# Side-chain swaps in a minibinder for an ArpU family regulator

The target is an ArpU family transcriptional regulator from Lactobacillus.

Target sequence: MEFTFEGTDQNKAETAKKVRKFLEYDFQNYLNRAGMHRTDLSSPQLDPTGVSSHGGNSAENKMFRLYDYQAKCLAVYQTIMDCEENENKGIRSKSILKLRYLDDLSDSQVEARLHLSGSRYRYKKNRALCEFADRLHKWATINDTNLPDLSVYK

Starting binder: QRFIRFFFRFFIWIIFFFQNNGVEISDTELLIILLLIEFFIRYLEERRRRRRRRRGRRDGRRRREAERNSLQIDWLRDQLRKFSDAYDRRRR

In silico complex, binder last:
């Protein structure tokens, strides 16, 4: 069985790899340019409007560019939080991605928190990464911003 | 129009925070959220209606904007259902 079948043609292993790189590097770049930290998105009660306050004195063009990077960060956040979570079916996509990429825990820490073996964690994480790729376009569109297509096809 | 899109994005973010962080929402805050959801749905539907009255084809920008509006309306209707159910439970 190939990684792509039934004409969907998605290469899930390569998609997961591309999403992992995106969440580690591109998302970090968006956060830096938006003046945010990963944990700002997961702990909003202390600073729910702080996303927009970093550049209160900025020039108008700088402010609009800042807002676009904030829109990208929000789209990533919303995509993660939109992922499926159903413990009865063994689907932990939201929890895995939130803990790993928003709460900034290591893979080992997420494994321990969710009580998953290394092999089960790796499988579920790859599934979650592919789900992220499938959902990202919707949230980029809703936020009126541009984000890359992370799905790999063969 | 730019400011309306900014306020809408901020509003979506607030809804996600309330739904995913266990924040206790007062009855007043919940009613305000419901009113804002209805306001944005009506606003987006009116924009969709005005677009339909215009004549034009082969405008990719209009097609992308229509997709965005449709996704936004669908999500807002889902949120309206969720928050309305929560409000009804509290009034008991």
């Amino acid at each position: 069985m190939e990684f792509t079948f039934e004409g969907t043609d998605q290469n899930k292993a390569e998609t997961a790899k591309k999403v992992r790189k995106f969440l580690e590097y591109d998302f970090q770049n968006y956060l830096n340019r938006a003046g945010m930290h990963r944990t700002d998105l997961s702990s909003p009660q202390l600073d729910p409007t702080g996303v927009s306050s970093h550049g209160g004195n900025s020039a108008e063009n700088k402010m609009f560019r800042l807002y676009d990077y904030q829109a990208k960060c929000l789209a990533v956040y919303q995509t993660i939080m939109d992922c499926e979570e159903n413990e009865n079916k063994g689907i932990r996509s939201k929890s895995i991605l939130k803990l790993r990429y928003l709460d900034d825990l290591s893979d080992s820490q997420v494994e321990a928190r969710l009580h998953l073996s290394g092999s089960r964690y790796r499988y579920k994480k790859n599934r979650a990464l592919c789900e992220f790729a499938d959902r990202l376009h919707k949230w980029a569109t809703i936020n009126d911003t541009n984000l890359p297509d992370l799905s790999v096809y063969k | 129009q730019r400011f309306i899109r900014f306020f809408f994005r901020f509003f979506i973010w607030i809804i996600f925070f309330f739904q995913n962080n266990g924040v206790e929402i007062s009855d007043t805050e919940l009613l305000i959220i419901l009113l804002l959801i209805e306001f944005f749905i009506r606003y987006l539907e009116e924009r969709r209606r005005r677009r339909r009255r215009r004549r034009g084809r082969r405008d990719g920008r209009r097609r992308r904007e229509a997709e965005r509006n449709s996704l936004q309306i669908d999500w807002l209707r889902d949120q309206l259902r969720k928050f309305s159910d929560a409000y009804d439970r509290r009034r008991r």

All structures and binding effects here are computed predictions, not measurements.

## The middle of helix 1

Q: Binder Arg9 touches target Ala71, Leu74 and Asn143, while Ile12 meets target Gln78, and Gln72 target Ile142. Would R9L/I12K/Q72N make a poorer binder than the template, the best design so far?

A: Yes, a far poorer one in prediction, so the starting design remains the template. No reliable pose emerges, leaving the cause unclear.

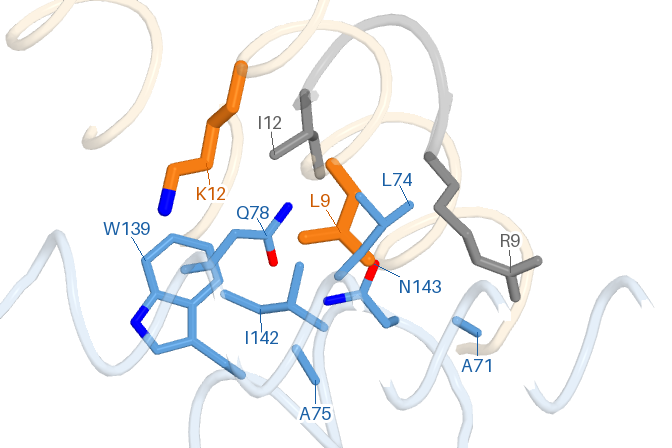
R9L and I12K overlaid on the template's pose near Ala71, Leu74 and Gln78, with old side chains gray, new ones orange and target residues blue. Each close-up shows one of several predicted models, with close polar atoms joined by dashes; only those that persist from model to model count as bonds in the text.

Q: Binder Phe6 rests on target Tyr67, and Phe10 grazes target Pro48. Would F6K/R9H/F10K bind more weakly or more strongly?

A: More weakly, the prediction says. Lys6 reaches target Phe64 and Tyr67, but Lys10 has no lasting partner. His9 lacks arginine's reach and backbone hydrogen bond, which may contribute.

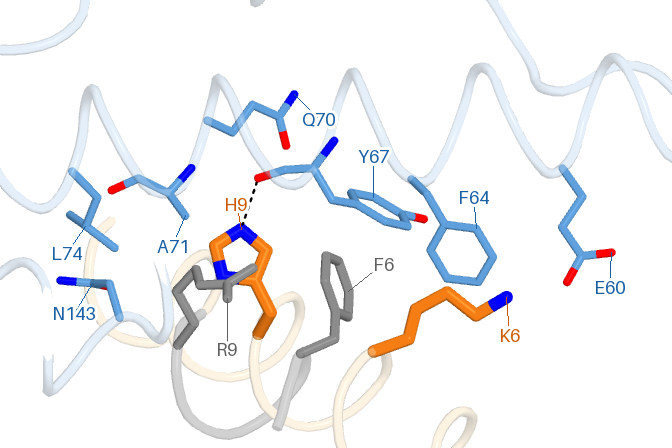
R9H and F6K near target Phe64, Tyr67 and Asn143.

Q: Binder Phe17 lies against target Pro44. Is F17K beneficial, detrimental or neutral?

A: Neutral in the model, so the template stays. Lysine hydrogen-bonds to the target backbone at Asp40, Leu41 and Ser43, perhaps offsetting the lost ring.

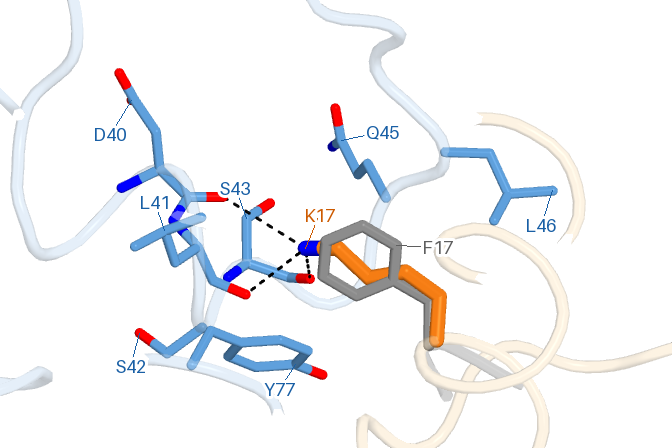
F17K near target Asp40, Leu41 and Ser43.

## Around the target's Ile142 and Phe64

Q: Binder Phe8 has no lasting target contact. Suppose F8Y were present. Would binding suffer?

A: No, it is predicted to improve, and this mutant becomes the template. The pose shifts, and Tyr8 lies against target Ile142 and Asp144. It also hydrogen-bonds to Ile142's backbone, so the added hydroxyl probably supplies an anchor.

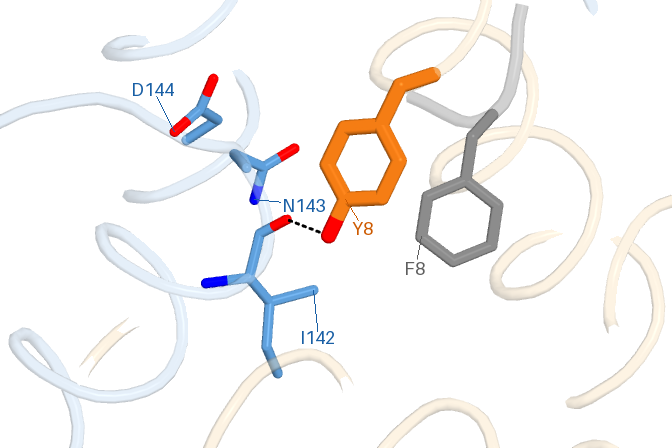
F8Y near target Ile142 and Asp144.

Q: Binder Trp75, on helix 3, covers target Trp139 and Ile142. Would W75Y weaken or strengthen binding?

A: Probably neither; the predictions are roughly equal, and Trp75 stays. Tyrosine keeps both contacts, so a smaller ring seems sufficient.

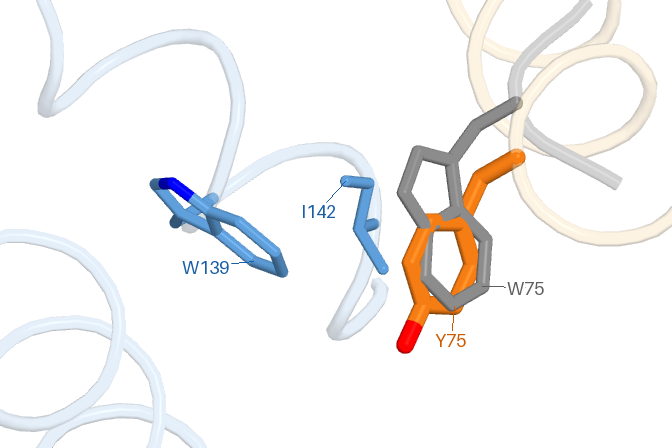
W75Y near target Trp139 and Ile142.

Q: Binder Arg2 touches target Asn61 and Phe64, while Phe6 meets target Tyr67, and Gln72 target Thr141. Which label fits R2W/F6Y/Q72L: beneficial, detrimental or neutral?

A: Neutral, as computed, and the template stands. In a shifted pose Trp2 loses contact, Tyr6 meets target Leu46, and Leu72 meets target Ile142. New packing may balance lost hydrogen bonds.

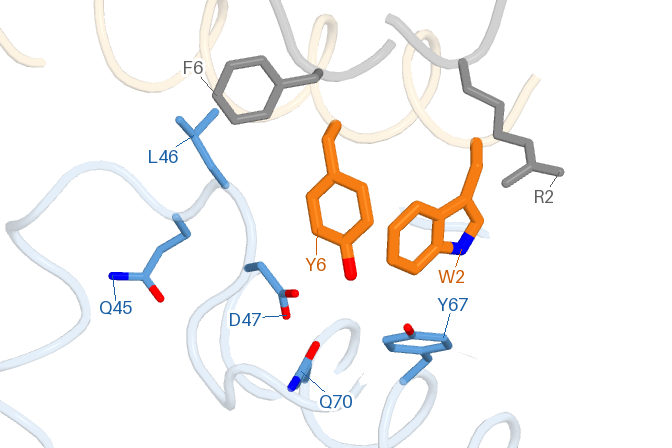
F6Y and R2W near target Leu46 and Tyr67, with the old binder overlaid on the new pose.

Q: Binder Phe3 leans on target Phe64. Would F3D make a poorer binder?

A: Yes, a poorer one is predicted. Asp3 finds no stable partner, and binder Arg2 also leaves Phe64. The acid may be repelled by the target's nearby Glu60.

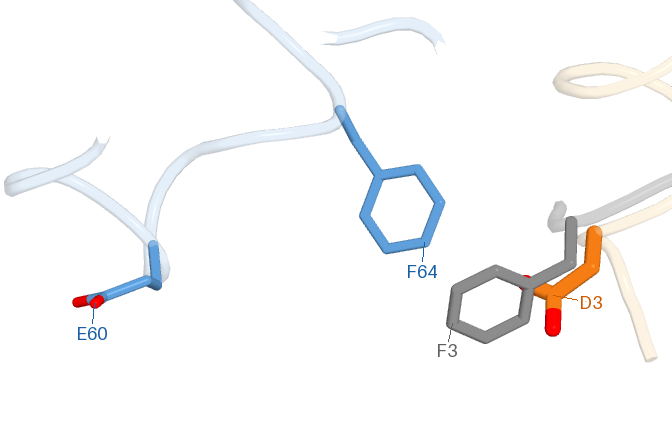
F3D near target Glu60 and Phe64.

## Facing the target's Asp68 and Asp144

Q: Binder Arg9 now touches target Asp68, Ala71, Asn143 and Asp144. Trp13 contacts the target's Gln45–Pro48 loop, Leu74 and Tyr77, and Phe17 its Pro44–Leu46 stretch. Would R9Q/W13M/F17K bind more weakly or more strongly?

A: More strongly in prediction, making it the template. Gln9 hydrogen-bonds to target Asp68 and Asp144's backbone, Met13 fits against target Gln70 and Leu74, and Lys17 bonds to the target backbone at Asp40 and Ser43. Binder Arg5 gains a salt bridge to Asp68. That may help, though this mutant isolates no single swap.

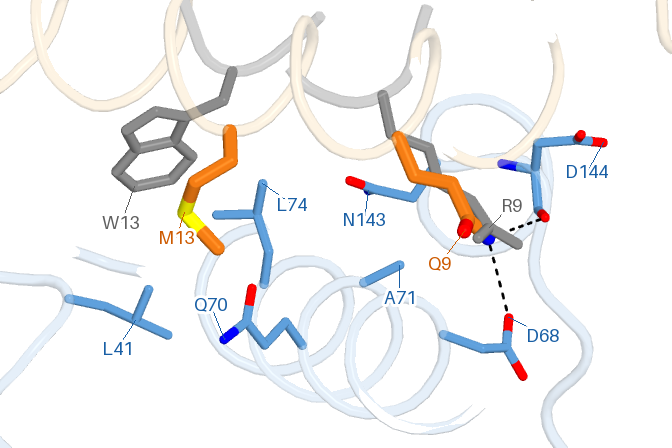
R9Q and W13M near target Asp68, Gln70, Leu74 and Asp144.

Q: Binder Gln9 links target Asp68 and Asp144 while touching Ala71. Is Q9L beneficial, detrimental or neutral?

A: Detrimental in the model. The pose shifts, and leucine nestles against target Tyr67, Ala71, Leu74 and Asn143. That packing apparently cannot replace glutamine's hydrogen bonds.

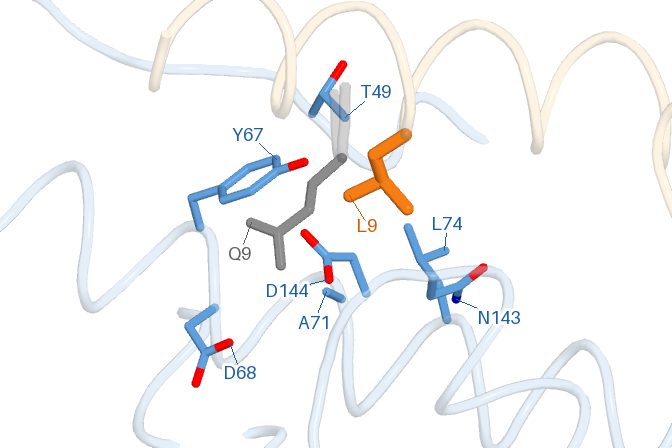
Q9L near target Tyr67, Asp68, Ala71 and Leu74.

Q: Binder Arg2 still meets target Asn61 and Phe64, Gln9 bonds to the target's aspartates, and Val23 touches target Pro44. Would R2H/Q9R/V23Q make a poorer binder?

A: Yes, a much poorer one is expected. His2 and Gln23 lose contact. Arg9 forms a salt bridge with target Asp68 while binder Arg5 loses its own. These losses may add up.

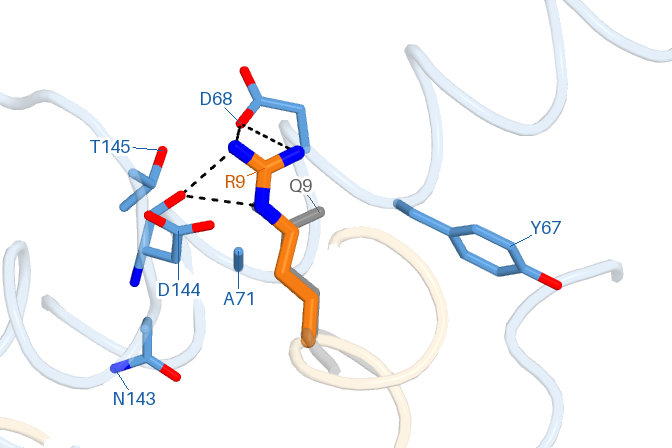
Q9R near target Asp68 and Asp144.

Q: Binder Phe3 and Phe6 share target Phe64, with Phe6 also on Tyr67, and Arg5 forms salt bridges to target Asp68 and Asp144. Would F3R/R5Q/F6Q weaken or strengthen binding?

A: It is predicted to weaken binding greatly. Arg3 has no lasting partner, Gln6 keeps only Tyr67, and Gln5 merely brushes target Asn143 and Asp144. The lost salt bridges are a plausible cause, although the swaps come together.

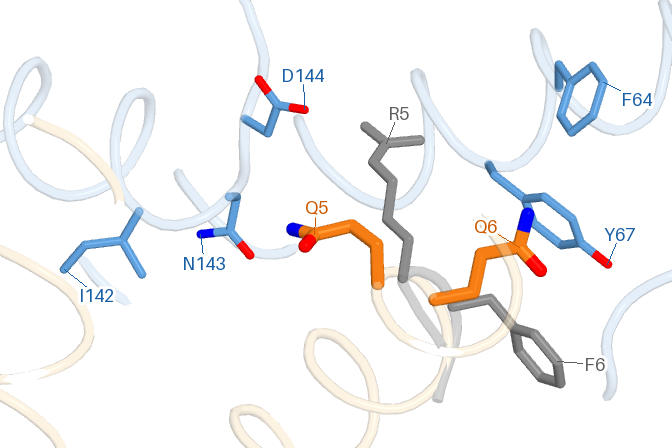
R5Q and F6Q near target Phe64, Tyr67 and Asp144, with the old binder overlaid on the new pose.

Q: Binder Arg5 also hydrogen-bonds to the backbone of target Asp144. Is R5Y alone beneficial, detrimental or neutral?

A: Strongly detrimental, as computed. Tyr5 makes no lasting contact, the pose shifts, and binder Tyr8 loses its bond to target Ile142. A neutral ring apparently cannot replace a long cation between acids.

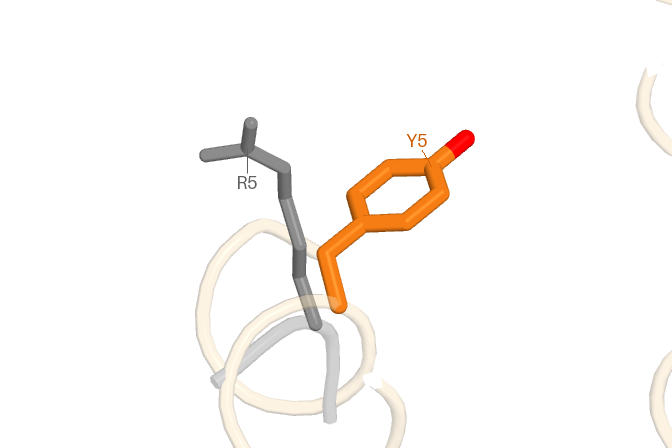
R5Y with the old binder overlaid on the new pose, and no target residue close enough to draw.

Q: Binder Arg5 pairs with those target aspartates, whereas Asn20 and Arg54 have no regular partner. Suppose R5Q/N20A/R54D were present. Would binding suffer?

A: Yes, severely in prediction. Gln5 only skims target Asp144, Ala20 grazes target Tyr77, and Asp54 stays out of contact. Binder Gln9 also loses its bond to target Asp68. The missing Arg5 is the likeliest cause.

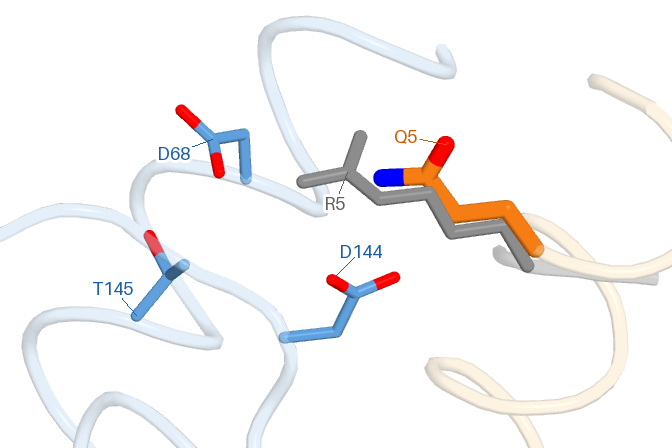
R5Q near target Asp68 and Asp144.

Q: Binder Gln9 shares target Asp68 with Arg5. Would Q9R alone bind more weakly or more strongly?

A: More weakly, the model suggests. Arg9 forms a salt bridge to Asp68 and bonds to the target backbone at Asn143 and Asp144, but Arg5 loses Asp68. The arginines may compete for an acid that glutamine can share.

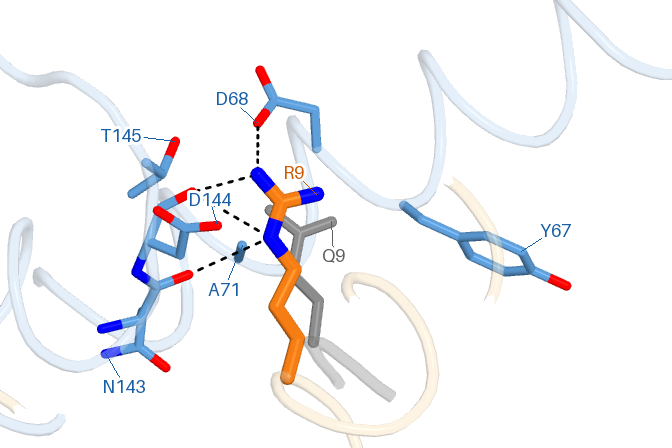
Q9R near target Asp68, Asn143 and Asp144.

Q: Binder Arg5 holds the target's aspartates, Asn21 brushes target Pro44, and Leu71 rests on target Lys138, Thr141 and Ile142. Is R5I/N21H/L71N beneficial, detrimental or neutral?

A: Highly detrimental in prediction, with no dependable pose to inspect. Losing Arg5 fits the earlier pattern, but the other swaps may contribute.

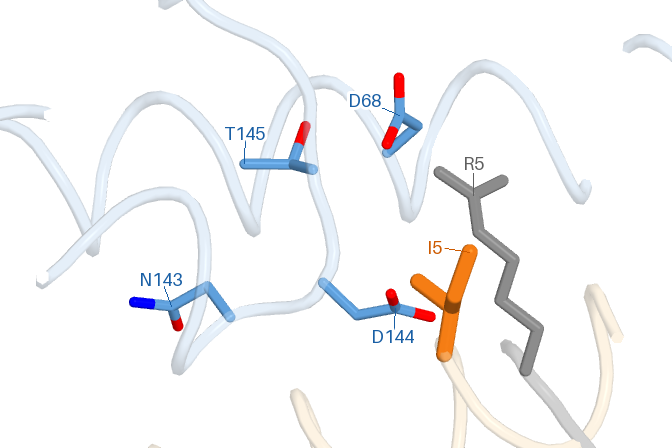
R5I overlaid on the template's pose near target Asp68 and Asp144.

## The flanking aromatic patches

Q: Binder Phe3 and Phe6 cover target Phe64, Phe6 also meets Tyr67, and Phe10 grazes target Pro48 and Tyr67. Would F3R/F6Q/F10Q make a poorer binder?

A: No, it is predicted to be about as good, and the template stays. Arg3 forms a salt bridge with target Glu60, Gln6 keeps both contacts, and Gln10 hydrogen-bonds to Tyr67. Polar contacts seem able to replace these rings, which further implicates R5Q in the F3R/R5Q/F6Q result.

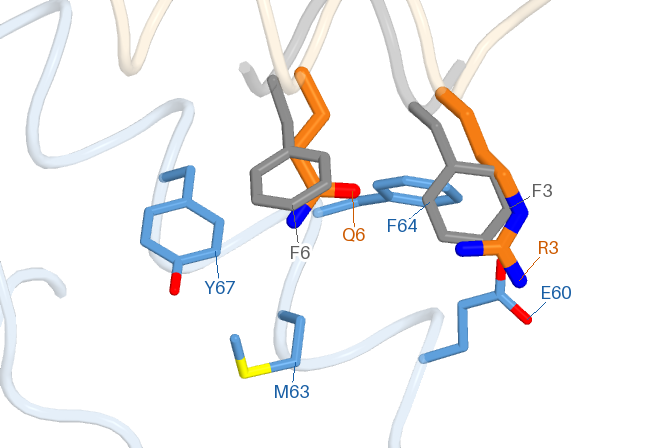
F6Q and F3R near target Glu60, Phe64 and Tyr67.

Q: Binder Phe16 touches target Leu41, Leu74 and Tyr77, Trp75 covers target Trp139 and Ile142, and Gln79 has no regular partner. Would F16H/W75Y/Q79N weaken or strengthen binding?

A: It is predicted to strengthen binding, and all three swaps are kept. His16 hydrogen-bonds to Leu41's backbone while retaining Leu74 and Tyr77. Tyr75 keeps its packing and adds a hydrogen bond to target Gln78, while Asn79 stays out of contact. Rings that both pack and bond may explain the gain, but W75Y alone was neutral on an earlier template, so the credit is uncertain.

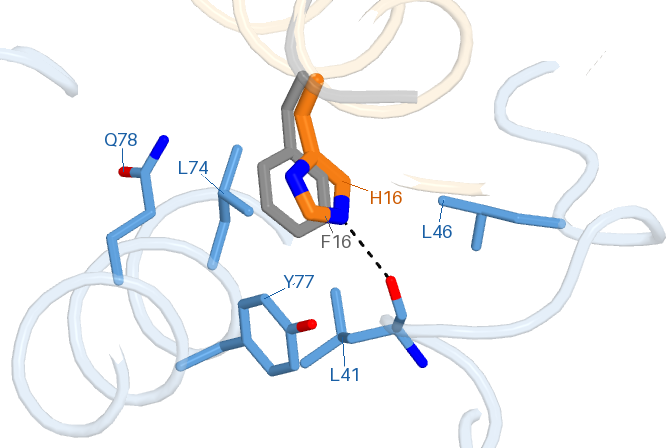
F16H near target Leu41, Leu74 and Tyr77.

## The whole interface

The best design carries F8Y/R9Q/W13M/F16H/F17K/W75Y/Q79N and is predicted to bind far better than the start, with a confidently modelled interface.

Final binder: QRFIRFFYQFFIMIIHKFQNNGVEISDTELLIILLLIEFFIRYLEERRRRRRRRRGRRDGRRRREAERNSLQIDYLRDNLRKFSDAYDRRRR

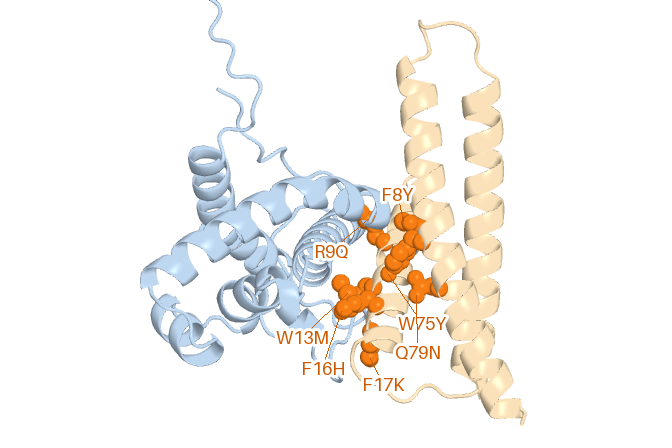
The final complex, with the target pale blue, the binder pale orange and side chains that differ from the start as orange spheres.

The predictions favor a binder anchored at the target's Asp68 and Asp144, with arginine at position 5 pairing with both acids and neutral glutamine at 9 hydrogen-bonding alongside. Tyrosine at 8 adds a bond to the backbone of target Ile142.

Further along, the favored combination has flexible, nonpolar Met13 against target Leu74, with His16 and Lys17 bonding to exposed target backbone, though none of these shows a benefit in isolation. Helix 3 supplies Leu71 and an aromatic ring at 75 for the hydrophobic patch around target Trp139 and Ile142. Binder positions 3, 6 and 10 accept either phenylalanines or a suitable polar set.

Above all, the predictions argue against replacing Arg5. They also disfavor leucine or a competing arginine at position 9, and aspartate at 3, near the target's Glu60.